Mutating an antibody Fv against a GvpL/GvpF family gas vesicle protein

The target is a GvpL/GvpF family gas vesicle protein from Streptomyces.

Target sequence: MTEVITYAYAVARDTDGVLEAELSGLPGVADAPVHLVHTRHCDDEVAAASPVPAQDFQEAALRTHLEDLDWLESVARAHHRVIEALAARTTVLPLRLATVVAA

Starting Fv, with VH and VL each numbered sequentially: VH: EVQLQESGPGLAKPSQTLSLTCSVTGSSITEDYWNWIRKFPGNKLEYMGYIDYGGYTFYNPSLKSQISITRDTSKNHYYLQLNSVTTEDTATYYCARDSDFVAGFDVWGTGTTVTVSS VL: DIVLTQSPASLPVSLGQRATISCRASKSLSVTVLVRLHWYQQKPGQPPKPLIYLTDLLESGVPARFSGSGSGTDFTLNIHPVEEEDAATYYCQHHEFVPTTFGGGTKLEIK

All structures and binding effects here are computed rather than measured, and may be mistaken.

1. Q: With the starting Fv as the baseline, is any binding penalty predicted from VL L57R? A: Yes, a large one. VL L57, in CDR-L2, grazes target R63 and L66, and the mutant cannot be placed reliably on the target. A positive charge beside target R63 may be hard to accommodate in this sequence background. The baseline stays.

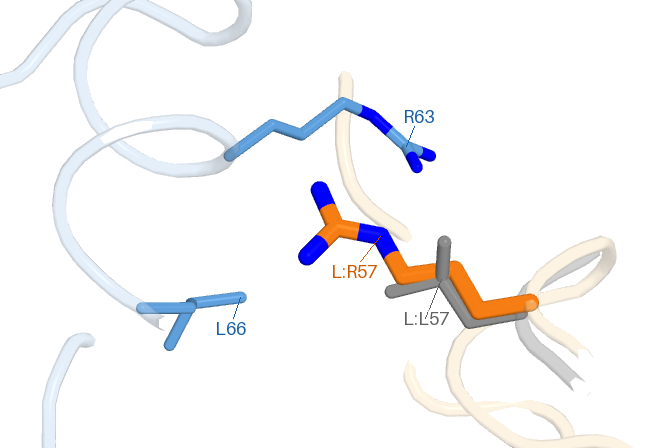
VL L57R is overlaid on the baseline pose near target R63 and L66, with the old side chain gray, the new one orange and target residues blue. The close-ups each come from a single predicted structure, whose polar contacts are dashed; the discussion ignores those that don't recur across predictions.

2. Q: Is the VH Y53R + VL L34I mutant expected to bind less or more avidly than the baseline? A: Much less avidly. In the baseline, VH Y53 in CDR-H2 rests against target H80, and VL L34 in CDR-L1 against target L62. The mutant has no dependable binding geometry. Losing the aromatic ring or shifting the aliphatic branch could each spoil a fit, and neither mutation is kept.

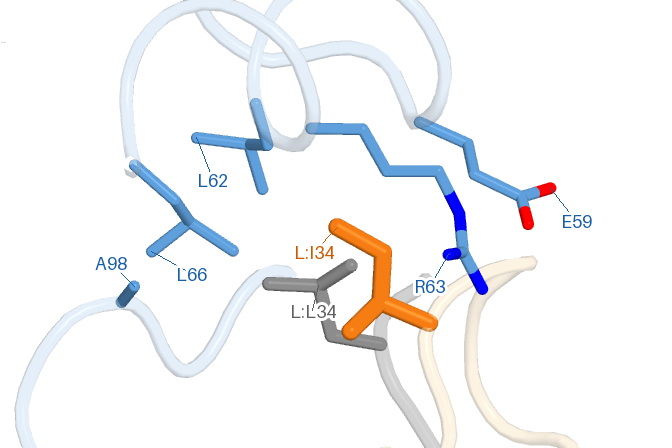
VL L34I is overlaid on the baseline pose near target E59, L62, R63 and L66.

3. Q: After VH D100S + VL L34A + VL L54S, does the Fv bind more or less avidly? A: Far less avidly, by prediction. VH D100 in CDR-H3 hydrogen-bonds to and leans on target H80, VL L34 meets target L62, and VL L54 brushes target R63 and L66. All three side chains shrink, plausibly removing useful contact, though the mutant's placement is too uncertain to tell. The baseline stands.

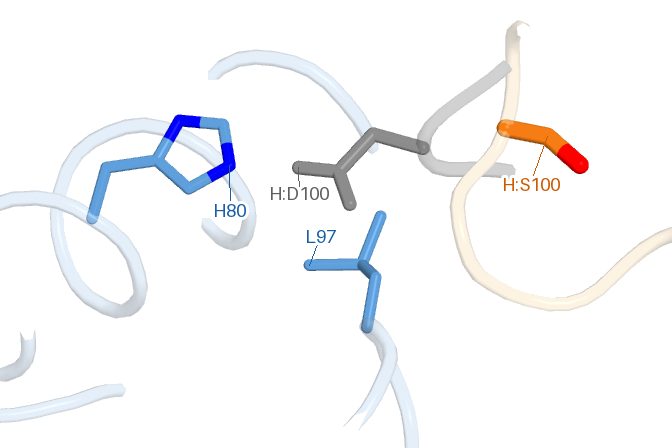
VH D100S is overlaid on the baseline pose beside target H80 and L97.

4. Q: Is predicted binding increased, decreased or unchanged by VH Y50K? A: Decreased. VH Y50 in CDR-H2 makes only glancing contact with target P94, yet the mutant lacks a convincing pose and is dropped. So faint a contact does not explain the loss; perhaps the ring helps support the neighboring loops.

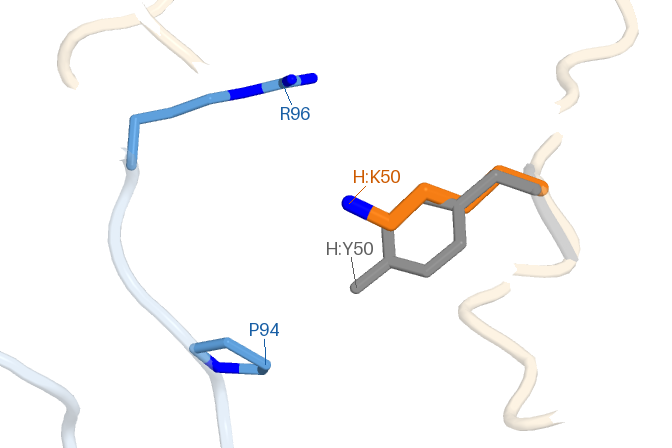
VH Y50K is overlaid on the baseline pose near target P94 and R96.

5. Q: Any predicted binding penalty from VH D100E + VH V102I + VL V33L? A: Essentially none, and no bonus either. VH E100 keeps the hydrogen bond to target H80 and reaches target L97, while VH I102 firms up faint contacts with target L66 and L97. VL L33 keeps its backbone bond to target V100 and adds contact with target Q58. Elsewhere, VH D98 closes against target R96, but VH F101 loses target L97. These conservative changes seem tolerated together, but the extra contact brings no gain and the baseline stays.

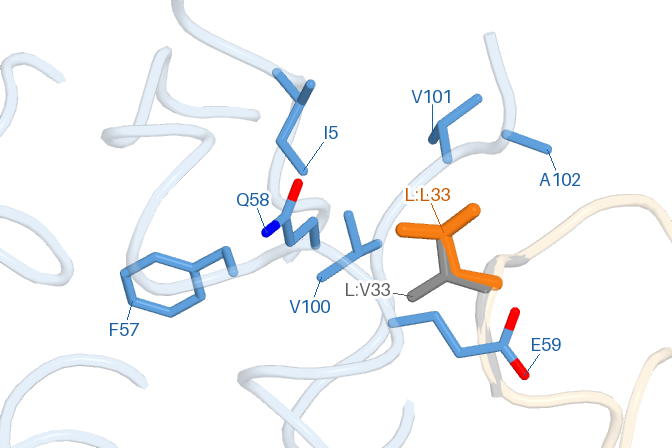
VL V33L is shown among target Q58, E59, V100 and A102.

6. Q: Would you expect the VL L34Y mutant to bind less or more avidly than the baseline? A: Much less avidly, in the model, so leucine stays. It sits against L62 on a target helix, whereas the tyrosine mutant finds no trustworthy arrangement. This single mutation suggests that a bulky ring with a polar tip fits the spot poorly.

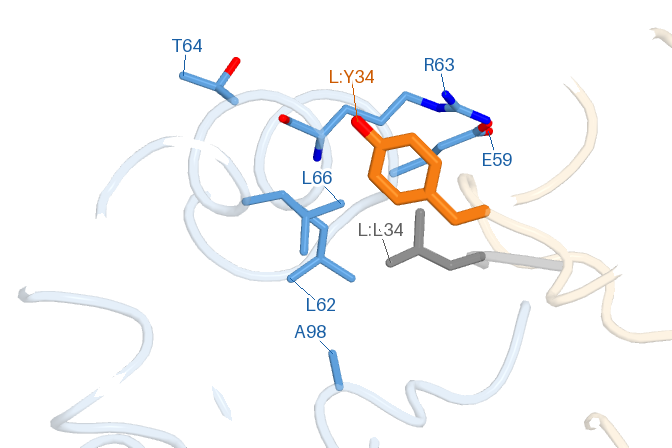
VL L34Y is overlaid on the baseline pose near target L62, R63, L66 and A98.

7. Q: After VL T32Y + VL V33R, does the Fv bind more or less avidly? A: Far less avidly, the prediction suggests. Both original CDR-L1 residues lie against target V100, and VL V33 also pairs with its backbone and contacts target E59 and A102. Arginine might seem a partner for target E59, but no reliable complex emerges. The larger side chains may disturb the close backbone pairing, and both are discarded.

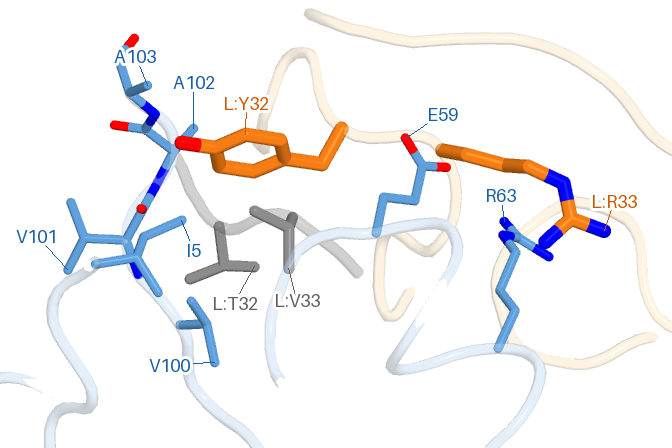
VL T32Y + VL V33R is overlaid on the baseline pose near target E59, V100 and A102.

8. Q: How would you classify binding after VH Y53K + VL V33A + VL L34F: increased, decreased or unchanged? A: Sharply decreased, as computed. The mutations alter the partners of target H80, V100 and L62 at once, and the resulting pose is uncertain. A ring at VL 34 echoes mutant 6, but the blame cannot be apportioned. The baseline holds.

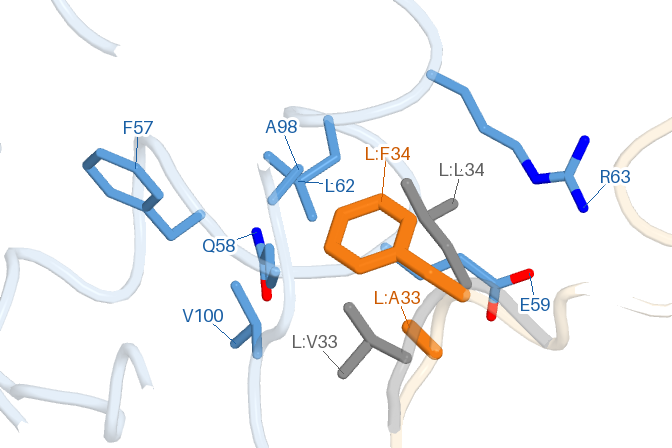
VL V33A + VL L34F is overlaid on the baseline pose near target E59, L62 and V100.

9. Q: Any binding penalty from VL V31F + VL T32I + VL D56W? A: Yes, a heavy predicted penalty. In the baseline, VL V31 pairs backbones with target A102, VL T32 touches target V100, and VL D56 forms a salt bridge with target R63. Tryptophan cannot supply that charge, which is one plausible cause, although the mutant offers no firm structure to check. None of the three is kept.

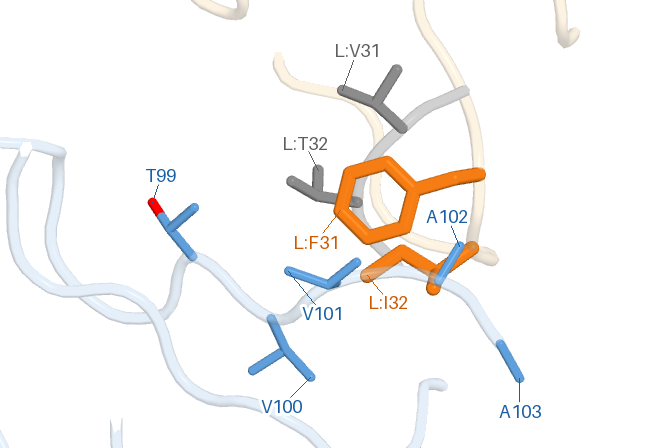
VL V31F + VL T32I is overlaid on the baseline pose along target T99 to A103.

10. Q: Can you tell whether the VL S30N + VL L57I mutant binds less or more avidly than the baseline? A: More avidly, by prediction, and it becomes the baseline. Before and after, VL 30 only skims target A102, and VL 57 only skims target R63 and L66. The new contact lies elsewhere, between VL T32 and target T99. A small adjustment of CDR-L1 may help, but neither mutation can be credited alone.

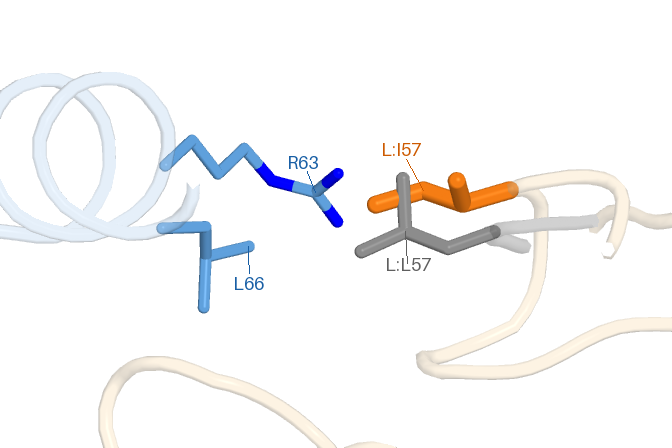
VL L57I is shown beside target R63 and L66.

11. Q: After VH F101Y + VL T32F + VL L34K, does the Fv bind more or less avidly? A: Much less avidly, it seems from the model. VH F101 nestles among target L66, L72, L97 and A98, VL T32 meets target T99 and V100, and VL L34 meets target L62. The mutant's position is unresolved. Bringing a hydroxyl and a charge to nonpolar surfaces could be costly, as could bulk at VL 32. The baseline stays.

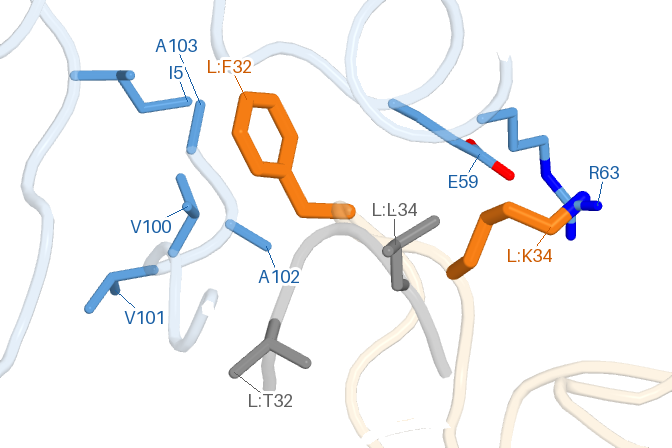
VL T32F + VL L34K is overlaid on the baseline pose near target E59, R63 and V100.

12. Q: Does VH V102W leave predicted binding increased, decreased or unchanged? A: Increased, and the mutation joins the baseline. The CDR-H3 valine touches target L66, whereas tryptophan makes no persistent target contact. VL L34 gains contact with target R63, and VL H95 loses its hydrogen bond to target R96. The contacts do not readily explain the gain; an indirect effect on loop shape is possible.

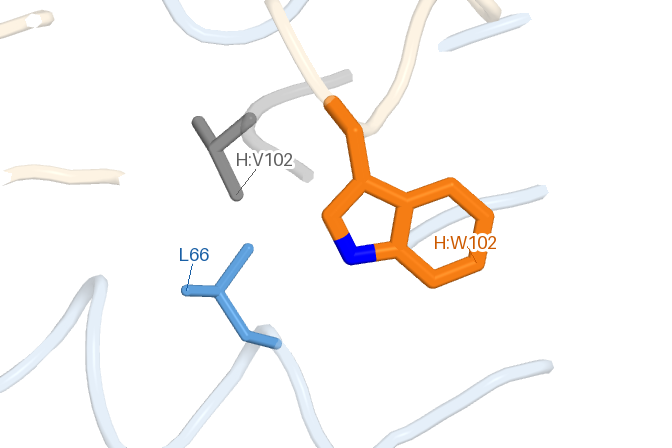
VH V102W is shown with target L66.

13. Q: Any predicted binding penalty from VL I57R? A: Yes, a large one, so the baseline is retained. Isoleucine lightly touches target R63 and L66, and with arginine the Fv has no credible placement. As in mutant 1, arginine introduced alone may sit uneasily near the positive target R63.

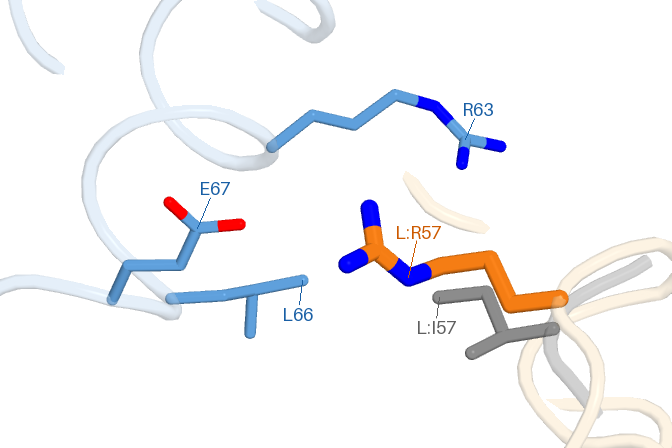
VL I57R is shown near target R63, L66 and E67.

14. Q: Should the VH Y33F + VH Y50Q + VL H95Y mutant bind less or more avidly than the baseline? A: Less avidly, as modelled, and it is set aside. VH Y33 in CDR-H1 lies against target R96, and VH Y50 brushes target L93, P94 and R96. Neither replacement holds a lasting contact. VL Y95 in CDR-L3 meets target R96 more fully than histidine does, apparently without making up the difference.

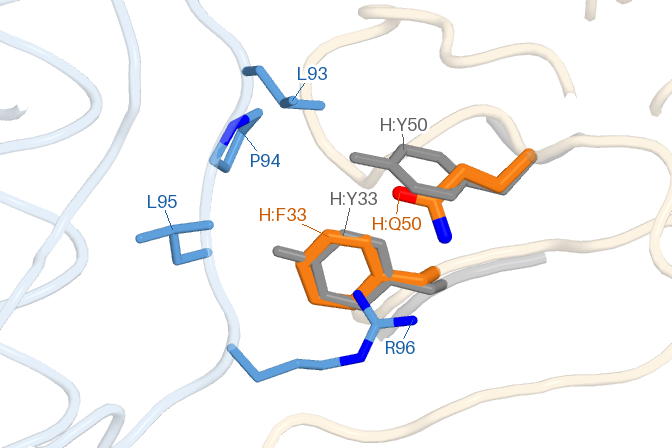
VH Y33F + VH Y50Q is shown beside target L93 to R96.

15. Q: After VH F58Y + VL I57R + VL P99L, does the Fv bind more or less avidly? A: More avidly, the model suggests, and all three enter the baseline. Where isoleucine makes only light contact, VL R57 forms a salt bridge with target E67 and hydrogen-bonds to the backbone of target R63, despite that residue's like charge. VH Y58 keeps the contact with target L93, and VL L99, like the proline, has no regular partner. VH Y56 gains target P94, VH F101 gains target L66, and VH D100 bonds to the backbone of target L97. Meanwhile, VL T32 releases target V100, and VL L34 releases target L62 and R63. Comparison with mutant 13 implies that one or both companion mutations let the arginine fit, perhaps by shifting the interface.

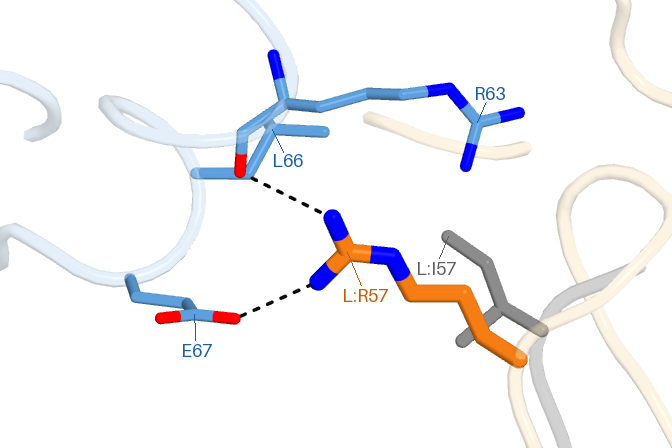
VL I57R is shown with target R63, L66 and E67.

16. Q: Is the predicted effect of VL E96Q an increase in binding, a decrease or no change? A: About no change, and the baseline stays. Neither side chain at this CDR-L3 position engages the target consistently, so its charge probably matters little. VH D100 loses its backbone pairing with target L97 and VH F101 loses target A98, at no evident cost.

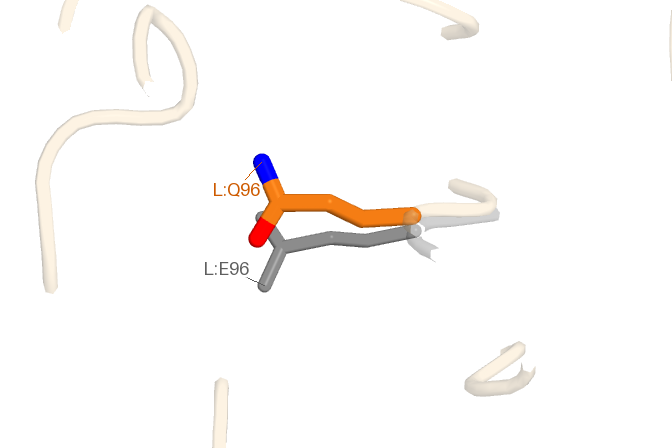
VL E96Q is shown with no target residue close enough to draw.

17. Q: Any binding penalty from VH F101I + VL V31M? A: None to speak of is predicted, nor any bonus. VH I101 retains target L72 and L97 while giving up target L66 and A98, so a smaller hydrophobe may suffice. VL M31 preserves the bond to target A102, which uses only backbone atoms. The pair is not carried forward.

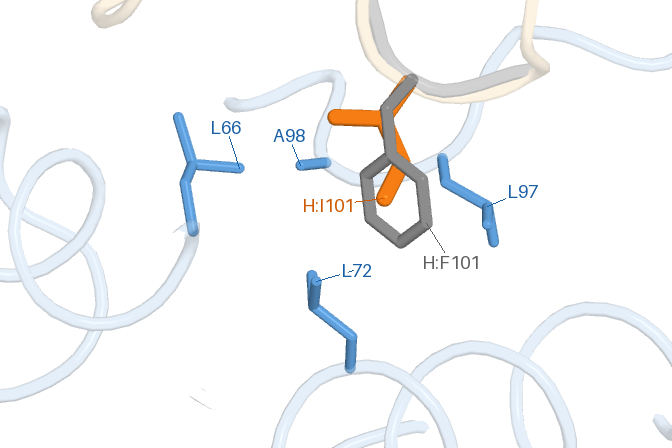
VH F101I is shown among target L66, L72, L97 and A98.

The best design overall is mutant 15, predicted to bind far better than the starting Fv. Relative to that start, it carries VH F58Y + VH V102W + VL S30N + VL L57R + VL P99L.

Final sequence: VH: EVQLQESGPGLAKPSQTLSLTCSVTGSSITEDYWNWIRKFPGNKLEYMGYIDYGGYTYYNPSLKSQISITRDTSKNHYYLQLNSVTTEDTATYYCARDSDFWAGFDVWGTGTTVTVSS VL: DIVLTQSPASLPVSLGQRATISCRASKSLNVTVLVRLHWYQQKPGQPPKPLIYLTDRLESGVPARFSGSGSGTDFTLNIHPVEEEDAATYYCQHHEFVLTTFGGGTKLEIK

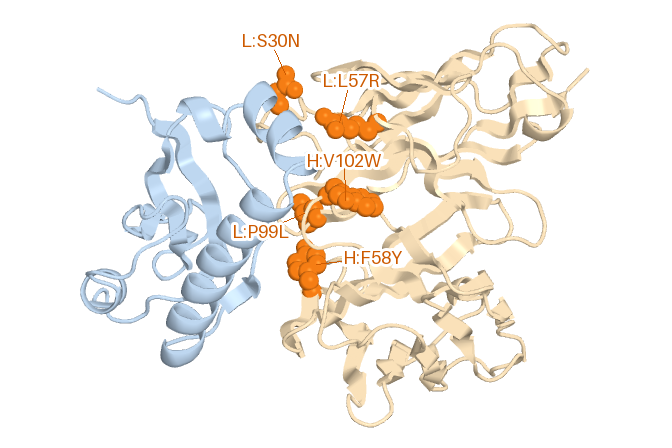
The whole final complex is shown with the target pale blue, the Fv pale orange and side chains that differ from the start as orange spheres.

The predictions favor a binder that follows the target from L93 to A102 while engaging the adjacent helices. Aromatic side chains cover much of this stretch: VH Y58 meets target L93, VH Y56 target P94, VH Y33 target R96, and VL F97 target L95 and T99. VL V31 and V33 pair backbones with target A102 and V100, and VL R36 hydrogen-bonds to the backbone of target L97 and A98.

They also favor acids at VH 98 for target R96, VH 100 for target H80 and VL 56 for target R63, with a hydrophobe at VH 101 for target L72 and L97. Tryptophan at VH 102 helps without a lasting contact. Arginine at VL 57 can reach target E67, but is favored here only alongside VH F58Y + VL P99L.

The clearest things to avoid are that arginine alone, tyrosine at VL 34 and lysine at VH 50. Less directly, the combined mutants argue for keeping VL L34, and against rings at VL 32, arginine or alanine at VL 33 and positive charge at VH 53.